The residue that stands out at this site is a cysteine, the first of a pair that brackets an alanine and a serine in a loop. The target is a lipoprotein involved with copper homeostasis and adhesion, from Bergeyella zoohelcum, and the sequence may be only one of its domains. The binder is a nanobody, whose three CDR loops do most of the contacting.

Target: MKKMMLPIMVTTLLAVSCSKKEEHAPISTEENSEQLVVNEWQGTYEGIVPCASCEGIKKELTMNADNSYRMVSEYLGEKEAQFDEQGNVEWDATKKFGTFKDHKDTTNVSVFRFENGSAYLVSEVGDMEIKQEYKLTKK

Starting binder: DVQLQESGGGLVQAGGSLRLSCAASGSISSFYATGWWRQAPGKEREFVARILYDGSTRLADSVKGRFTISIDSAENTLALQMNRLKPEDTAVYYCFADRAFTYWGQGTQVTVSS

Structure prediction before any mutation:
Amino acid sequence: MKKMMLPIMVTTLLAVSCSKKEEHAPISTEENSEQLVVNEWQGTYEGIVPCASCEGIKKELTMNADNSYRMVSEYLGEKEAQFDEQGNVEWDATKKFGTFKDHKDTTNVSVFRFENGSAYLVSEVGDMEIKQEYKLTKK
Amino acid sequence: DVQLQESGGGLVQAGGSLRLSCAASGSISSFYATGWWRQAPGKEREFVARILYDGSTRLADSVKGRFTISIDSAENTLALQMNRLKPEDTAVYYCFADRAFTYWGQGTQVTVSS
Repeated sequence: MKKMMLPIMVTTLLAVSCSKKEEHAPISTEENSEQLVVNEWQGTYEGIVPCASCEGIKKELTMNADNSYRMVSEYLGEKEAQFDEQGNVEWDATKKFGTFKDHKDTTNVSVFRFENGSAYLVSEVGDMEIKQEYKLTKK
Repeated sequence: DVQLQESGGGLVQAGGSLRLSCAASGSISSFYATGWWRQAPGKEREFVARILYDGSTRLADSVKGRFTISIDSAENTLALQMNRLKPEDTAVYYCFADRAFTYWGQGTQVTVSS
């Protein structure tokens, strides 16, 4: 029976199996986890934080659905000044801390802890001390 | 991340002088303000001096006429010249920089003996 040997099980099955084992698909779980934290916290946050040389720094943090951010800081002092930062949020493994590096000056770094619907400016990733004077509330 | 490092502290007799320096990892000209606070034993931090991005200065009343604040743009350093030092000037001196956040140095000890 010539035709029974032609569907020949042989060639196709083994090659396909080997190809699948060697291929690594991206881990979709991490990508979904980041989008979940972005969706949860996107929006605009504002507050006034302490200033060593002035009355305070009025901050407006906008976090976008594409994980980009813009932060505007207005110094409430004798001479008004405004500072504008932009970039992408770098989320830590817990998805509770975001690191905000200004794309124009990567030495300008802010860290926020996101908790209870608010953003708290903190000294570093993992800082568990929340101070109300560093709170930005969601608009 | 901006890092600030103070230097120039030490022990000095009353009436003497010291010059503190603060080195910054970022350009000092990019900050809204840079300056100094101090903390004496058992007391809260108190303002000493600041210089704004436009070069204007402010000093605490207790140090006016004795202290001078300046920026060396070539060295990227903040300086505090302290003259006619008094025992009451004994403290840890902290430099600071205000930008989108306030950055603090670790402090340098100044001790003025009578």

Numbering runs sequentially along each chain, so it won't match the usual antibody schemes. That puts the cysteine at C51, with A52, S53 and C54 after it. Nearby on the target are the charged E78, K79 and D105, and the aromatic Y75 and F83.

Nothing here is measured: the structures are models, and each effect on binding is a computed call based on how a structure prediction model rates the interface. "Parent sequence" means the best design so far.

## Mutant: F to D at 96, Y to N at 103

Against the target, the variant with F to D at position 96 and Y to N at position 103 is predicted to perform far worse than the parent sequence, which stays as it is. Both positions are in CDR3. In the parent, binder F96 lies against target A52 and S53, while Y103 hydrogen-bonds to N108. With both mutations, the model can't place either new side chain reliably. A likely factor is that D96 puts a charge where an aromatic ring had been, but the pair was only tested together.

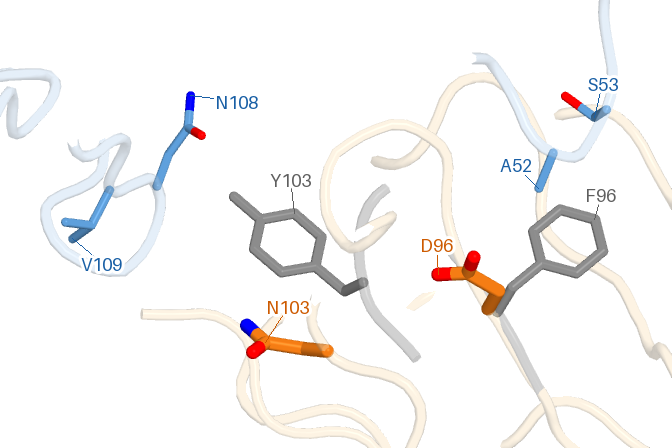
F to D at position 96 and Y to N at position 103, laid onto the earlier design's pose near target A52, S53, N108 and V109, with the old side chains gray, the new ones orange and the target's residues blue. Only one of the repeated predictions is pictured each time, with dashes for its possible hydrogen bonds; some don't hold up in repeat predictions, and the text doesn't count them.

## Mutant: Y to M at 53, R to M at 58

By the model's reckoning, the variant with Y to M at position 53 and R to M at position 58 is about as good a binder as the parent sequence, so neither mutation is carried forward. Both sit in CDR2. Y53 rests against target K79; M53 moves over to F83. R58 forms a salt bridge with E78, and M58 only grazes that residue. In CDR3, R99 trades its salt bridge with D105 for a hydrogen bond to the backbone of T107. The predicted tie may reflect gains and losses cancelling out.

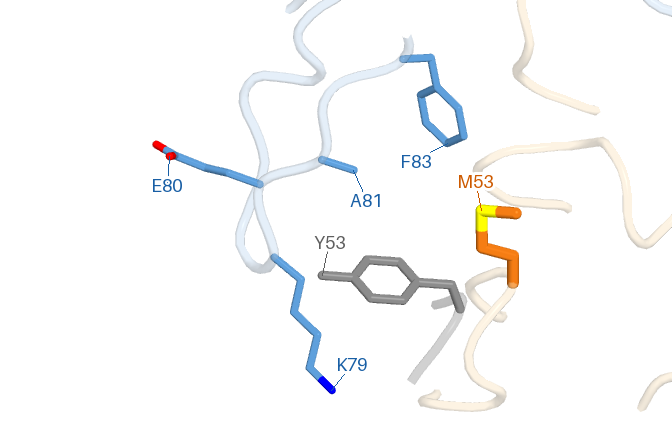
Y to M at position 53, near target K79, E80, A81 and F83.

## Mutant: S to D at 29, R to T at 99

Once S to D at position 29 and R to T at position 99 are made, the binder is predicted to grip the target more tightly than the parent sequence does. Both mutations are kept, and this becomes the new parent.

The contacts don't explain it. Position 29, in CDR1, has no steady target contact before or after. In CDR3, R99 gives up its salt bridge with D105 and its packing against F83 and N108, and T99 merely brushes Y75. The whole pose shifts: Y32 loses its hydrogen bond to the backbone of K79, while A100 now meets S110 and F101 meets V122. Neither mutation can be credited alone.

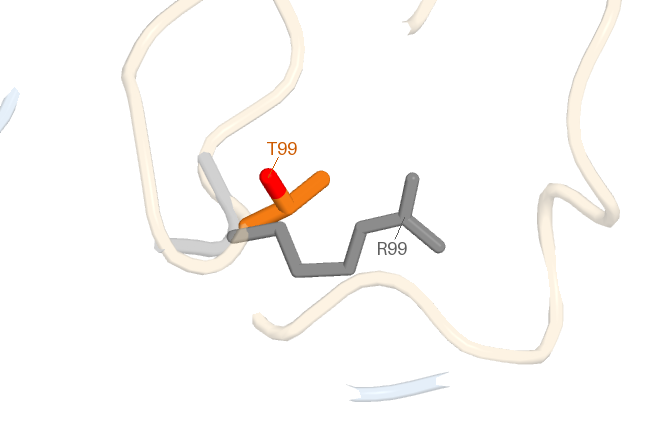
R to T at position 99, with the old binder laid onto the new pose and no target residue close enough to be drawn.

## Mutant: S to T at 30, R to I at 58

Put simply, S to T at position 30 and R to I at position 58 are predicted to make this binder stick to the target far less tightly than the parent sequence, which is retained. Position 30 (CDR1) touches T107 only lightly either way. In the parent, CDR2 R58 has a salt bridge with E78 and a hydrogen bond to the backbone of S53. I58 keeps neither, and R50 lets go of E78 too. Leaving the acidic E78 without a positive partner probably hurts, even though D54 gains a salt bridge with K79.

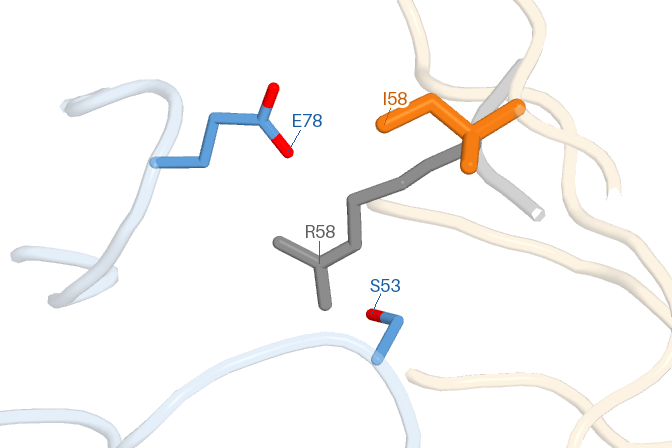
R to I at position 58, near target S53 and E78.

## Mutant: L to V at 52, T to V at 99

Bearing L to V at position 52 and T to V at position 99, the binder is predicted to bind the target less strongly than the parent sequence, which stands. L52, in CDR2, lightly touches E78, and the shorter V52 has no steady contact. In CDR3, V99 gains a hydrogen bond from its own backbone to Y75, and R50 gains one to the backbone of S53. On contacts alone this looks no poorer, so the drop isn't really explained.

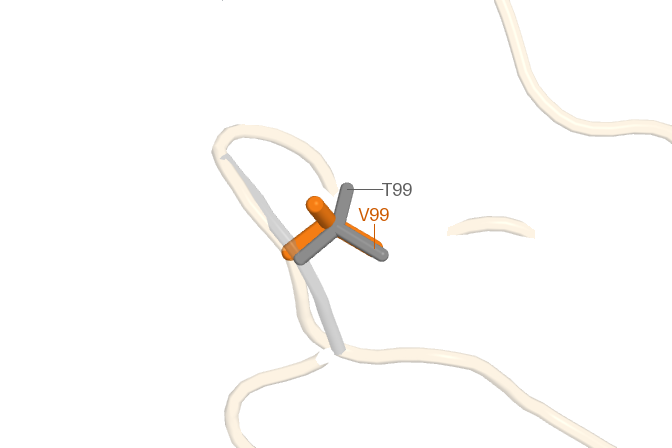
T to V at position 99, with no target residue close enough to be drawn.

## Mutant: Y to F at 32, D to H at 98

Carrying Y to F at position 32 and D to H at position 98, the binder forms a predicted interaction that is far weaker than that of the parent sequence, so both are dropped. Y32 (CDR1) lies against Y75 and F83. D98 (CDR3) sits on C51 and A52 and hydrogen-bonds to S53 and to the backbone of A52 and S53. Neither replacement gets a dependable placement. Losing the acidic side chain that holds the cysteine loop is a plausible cause, though the test doesn't separate the two.

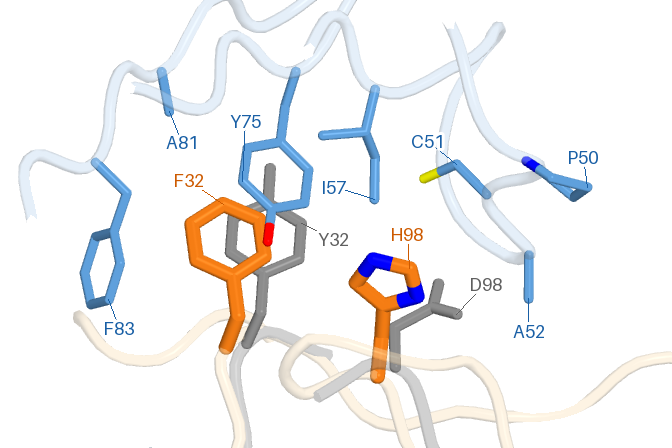
D to H at position 98 and Y to F at position 32, near target P50, C51, A52, I57, Y75, A81 and F83.

## Mutant: D to Y at 98, T to P at 102

Against the target, the variant with D to Y at position 98 and T to P at position 102 is expected to perform far worse than the parent sequence, which remains. Both are CDR3 positions. Y98 still touches C51 and A52, adds I57 and Y75, and keeps a hydrogen bond to S53, but the bonds to the loop's backbone are gone. P102 settles against Y134, which T102 only skims. The extra packing apparently doesn't make up for the lost polar contacts.

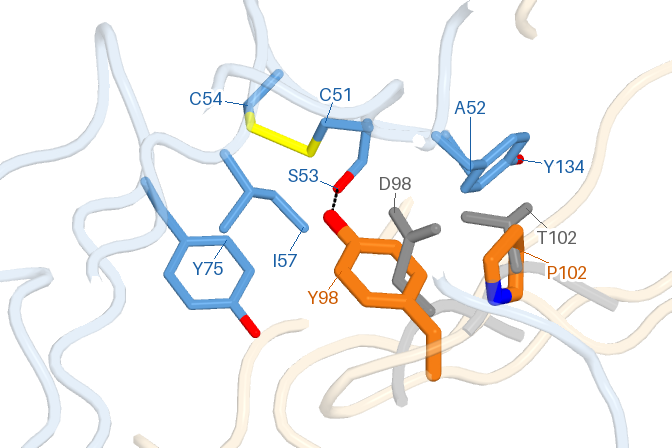
D to Y at position 98 and T to P at position 102, near target C51, A52, S53, C54, I57, Y75 and Y134.

## Mutant: Y to V at 53, F to L at 96

By the model's reckoning, the variant with Y to V at position 53 and F to L at position 96 is a far weaker binder than the parent sequence, which is unchanged. In CDR2, Y53 leans on F83, while V53 has no steady contact. In CDR3, F96 is firmly against A52 and S53, and L96 only grazes them. Framework residue W37 also loses its hydrogen bond to the backbone of A52, and R50 loses both S53 and E78. Swapping two aromatics for smaller side chains probably leaves the surface poorly covered.

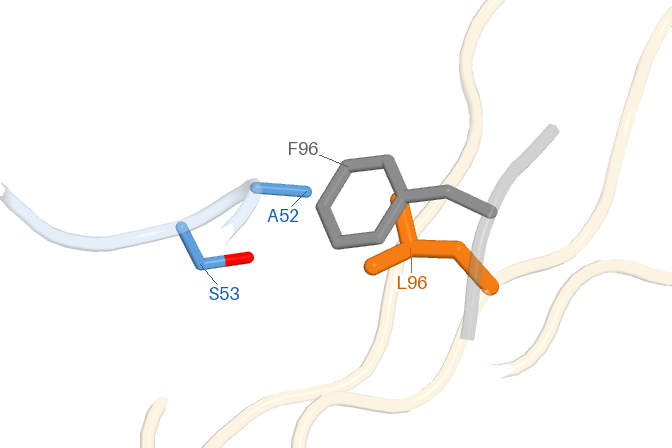
F to L at position 96, near target A52 and S53.

## Mutant: Y to D at 32, R to T at 58

Once Y to D at position 32 and R to T at position 58 are made, the binder is predicted to grip the target far more loosely than the parent sequence does, and neither is kept. D32 in CDR1 holds on to Y75, even adding a hydrogen bond, but loses F83. T58 in CDR2 has no steady contact, so the salt bridge with E78 disappears. Both changes remove positive charge or add negative charge near an acidic residue, which likely works against binding.

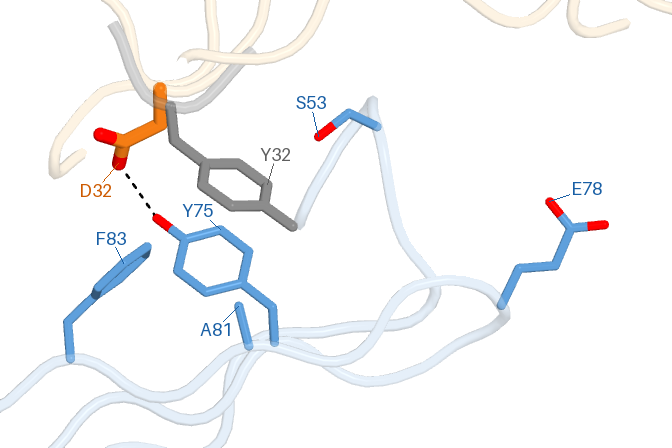
Y to D at position 32, near target S53, Y75, E78, A81 and F83.

## Mutant: D to I at 98, T to I at 102

Put simply, D to I at position 98 and T to I at position 102 are predicted to make this binder stick to the target far less tightly than the parent sequence, which carries on. Both CDR3 side chains lose a reliable placement. I98 can't replace the side-chain hydrogen bonds D98 makes to the A52–S53 stretch, a likely part of the problem. T102 had only light contacts to lose.

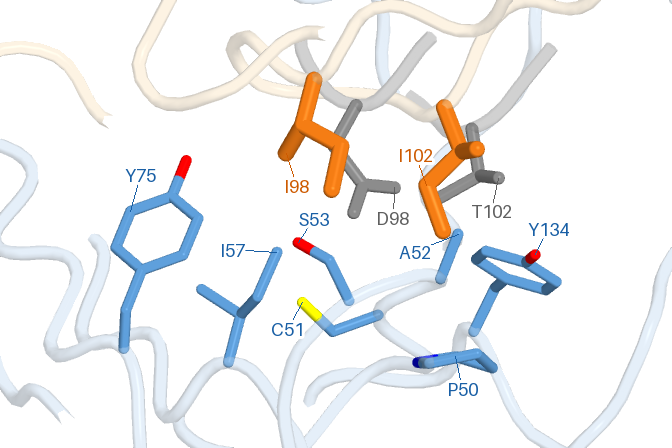
D to I at position 98 and T to I at position 102, near target P50, C51, A52, S53, I57, Y75 and Y134.

## Mutant: Y to K at 32, F to Y at 96

Bearing Y to K at position 32 and F to Y at position 96, the binder is predicted to bind the target far less strongly than the parent sequence, which stays in place. Y96, in CDR3, keeps A52 and S53 and adds a hydrogen bond to S53. K32, in CDR1, still reaches F83 but loses Y75. R50 drops its salt bridge with E78, and D98 loses C51. Losing the aromatic ring at 32 may matter more here, but that's only an inference.

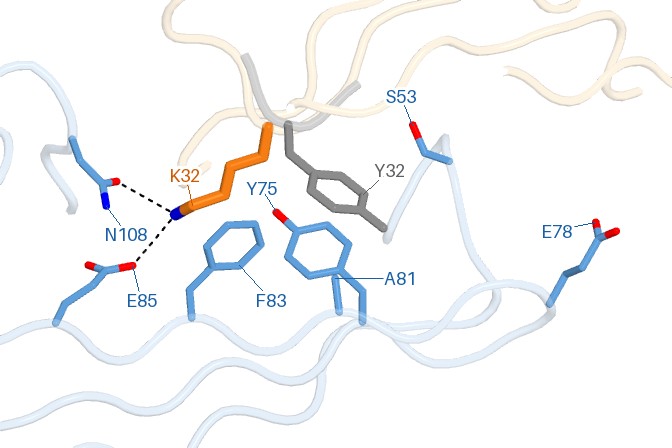
Y to K at position 32, near target S53, Y75, E78, A81, F83, E85 and N108.

## Mutant: R to F at 58, T to A at 102

Carrying R to F at position 58 and T to A at position 102, the binder forms a predicted interaction far weaker than that of the parent sequence, so the parent holds. F58 in CDR2 finds no steady contact, giving up E78 and the backbone of S53. A102 in CDR3 still lightly touches P50 and A52. R50 also comes away from S53. An uncharged ring can't pair with E78, which probably contributes.

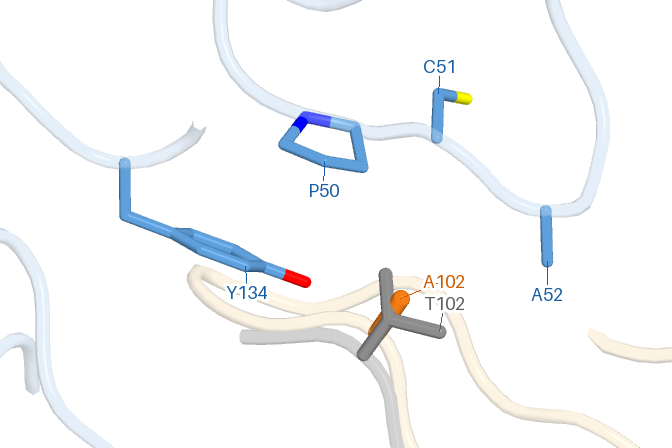
T to A at position 102, near target P50, C51, A52 and Y134.

## Mutant: R to Y at 50, Y to W at 53

Against the target, the variant with R to Y at position 50 and Y to W at position 53 is predicted to perform worse than the parent sequence, which is kept. Both are in CDR2. Y50 stays against S53 but can't form the salt bridge R50 has with E78. W53 loses F83 and finds nothing steady instead. D54 picks up a salt bridge with K79, which may soften the loss.

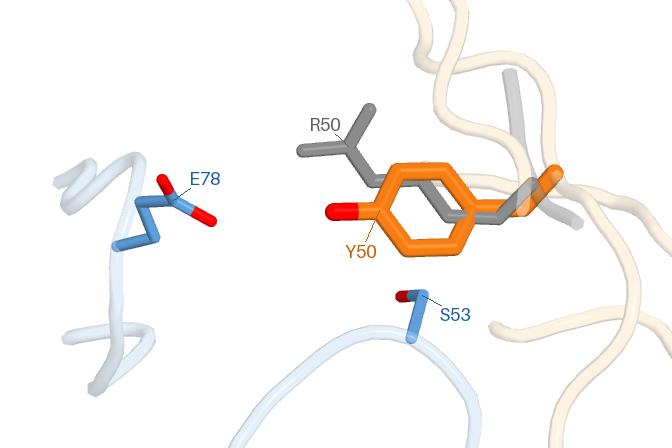
R to Y at position 50, near target S53 and E78.

## Mutant: R to N at 58, F to T at 96

By the model's reckoning, the variant with R to N at position 58 and F to T at position 96 is a far weaker binder than the parent sequence, which survives again. N58 (CDR2) has no steady contact. T96 (CDR3) keeps A52 but not S53. The pose shifts, and framework residues W37 and W104 both lose their contacts with A52. Y32 gains several, but they don't seem to compensate for a lost charge and a lost ring.

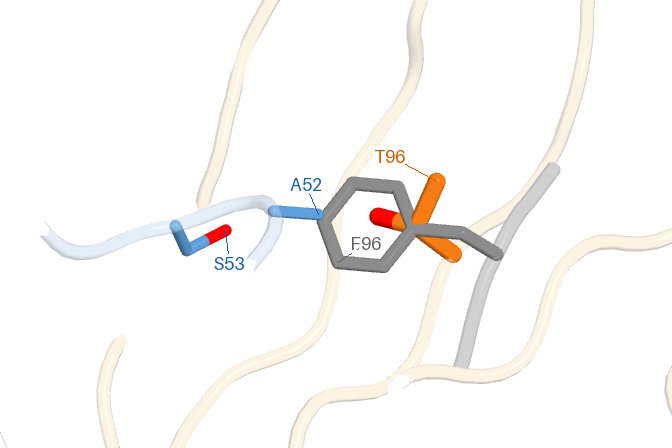
F to T at position 96, near target A52 and S53.

## Mutant: Y to F at 32, F to L at 96

Once Y to F at position 32 and F to L at position 96 are made, the binder is predicted to grip the target far more loosely than the parent sequence does, so neither goes forward. F32 in CDR1 packs well, against C54, Y75, A81 and F83. L96 in CDR3 only skims A52 and S53, and as with the earlier F to L mutant, W37 loses A52 and R50 loses S53 and E78. That repeat points towards position 96, without proving it.

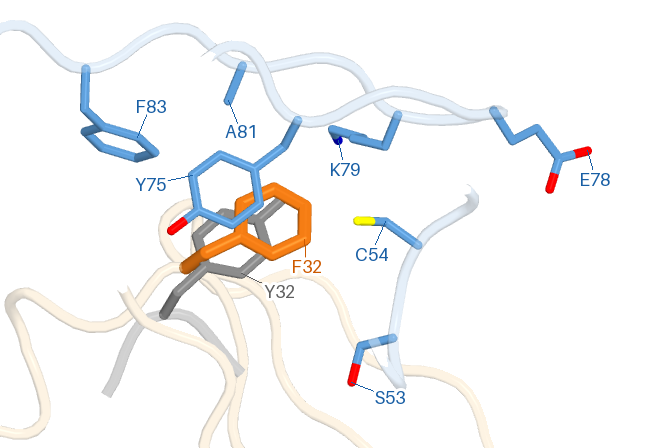
Y to F at position 32, near target S53, C54, Y75, E78, K79, A81 and F83.

## Mutant: T to R at 99, Y to R at 103

Put simply, T to R at position 99 and Y to R at position 103 are predicted to make this binder stick to the target more tightly than the parent sequence. Both CDR3 mutations are kept.

T99 only brushed Y75. R99 forms a salt bridge with D105, hydrogen-bonds to T107 and its backbone, and lies against N108. R103 swaps Y103's hydrogen bond to the backbone of S123 for one to the backbone of V109. The pose shifts, and D1 no longer sits near the like-charged E124. Added positive charge beside D105 likely helps, though the two arginines aren't tested separately.

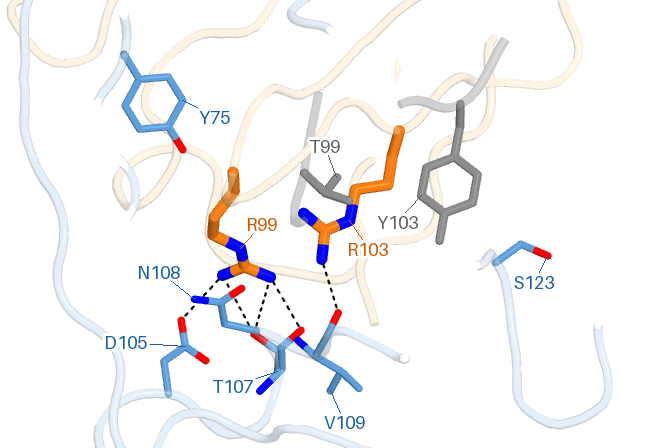
T to R at position 99 and Y to R at position 103, near target Y75, D105, T107, N108, V109 and S123.

## The overall best

This last mutant is the best design of the series, and it is predicted to bind far better than the start. Since position 99 is back to its original arginine, only D29 and R103 differ from the starting binder.

Final binder: DVQLQESGGGLVQAGGSLRLSCAASGSIDSFYATGWWRQAPGKEREFVARILYDGSTRLADSVKGRFTISIDSAENTLALQMNRLKPEDTAVYYCFADRAFTRWGQGTQVTVSS

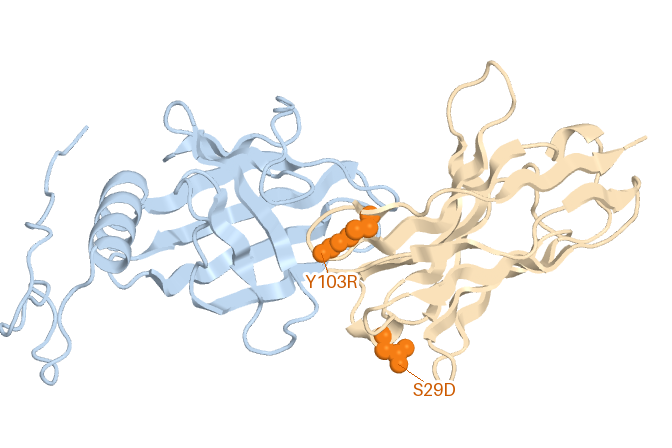
The whole final complex, with the target in pale blue, the binder in pale orange and the side chains that differ from the start as orange spheres.

## What this target wants from a binder

The predictions favor an aromatic side chain at 96, against A52 and S53. Every replacement tried there (D, L, Y, T) comes with a large predicted loss, though always alongside a second mutation. Y keeps the contacts, so phenylalanine's advantage over it is unproven. At 98, they favor aspartate, which hydrogen-bonds to the cysteine loop; H, Y and I all coincide with large losses.

E78 calls for positive charge. Arginine at 58 looks valuable in the later parent, where I, T, F and N all accompany large drops, yet methionine was tolerated in the starting binder, so context matters. Arginine at 50 offers E78 a second partner, though it no longer makes that salt bridge in the final model.

At 32, tyrosine is the safe choice beside Y75 and F83. D and K look poor, while F remains unresolved because its partner mutations may be to blame. Arginines at 99 and 103 suit the stretch from D105 to V109, but T99 also arrived in an improved design, so 99 isn't a strict requirement. D29 is worth keeping, with no contact to explain why.

What to avoid, on these predictions, is acid at 96, losing the acid at 98, and stripping positive charge from around E78.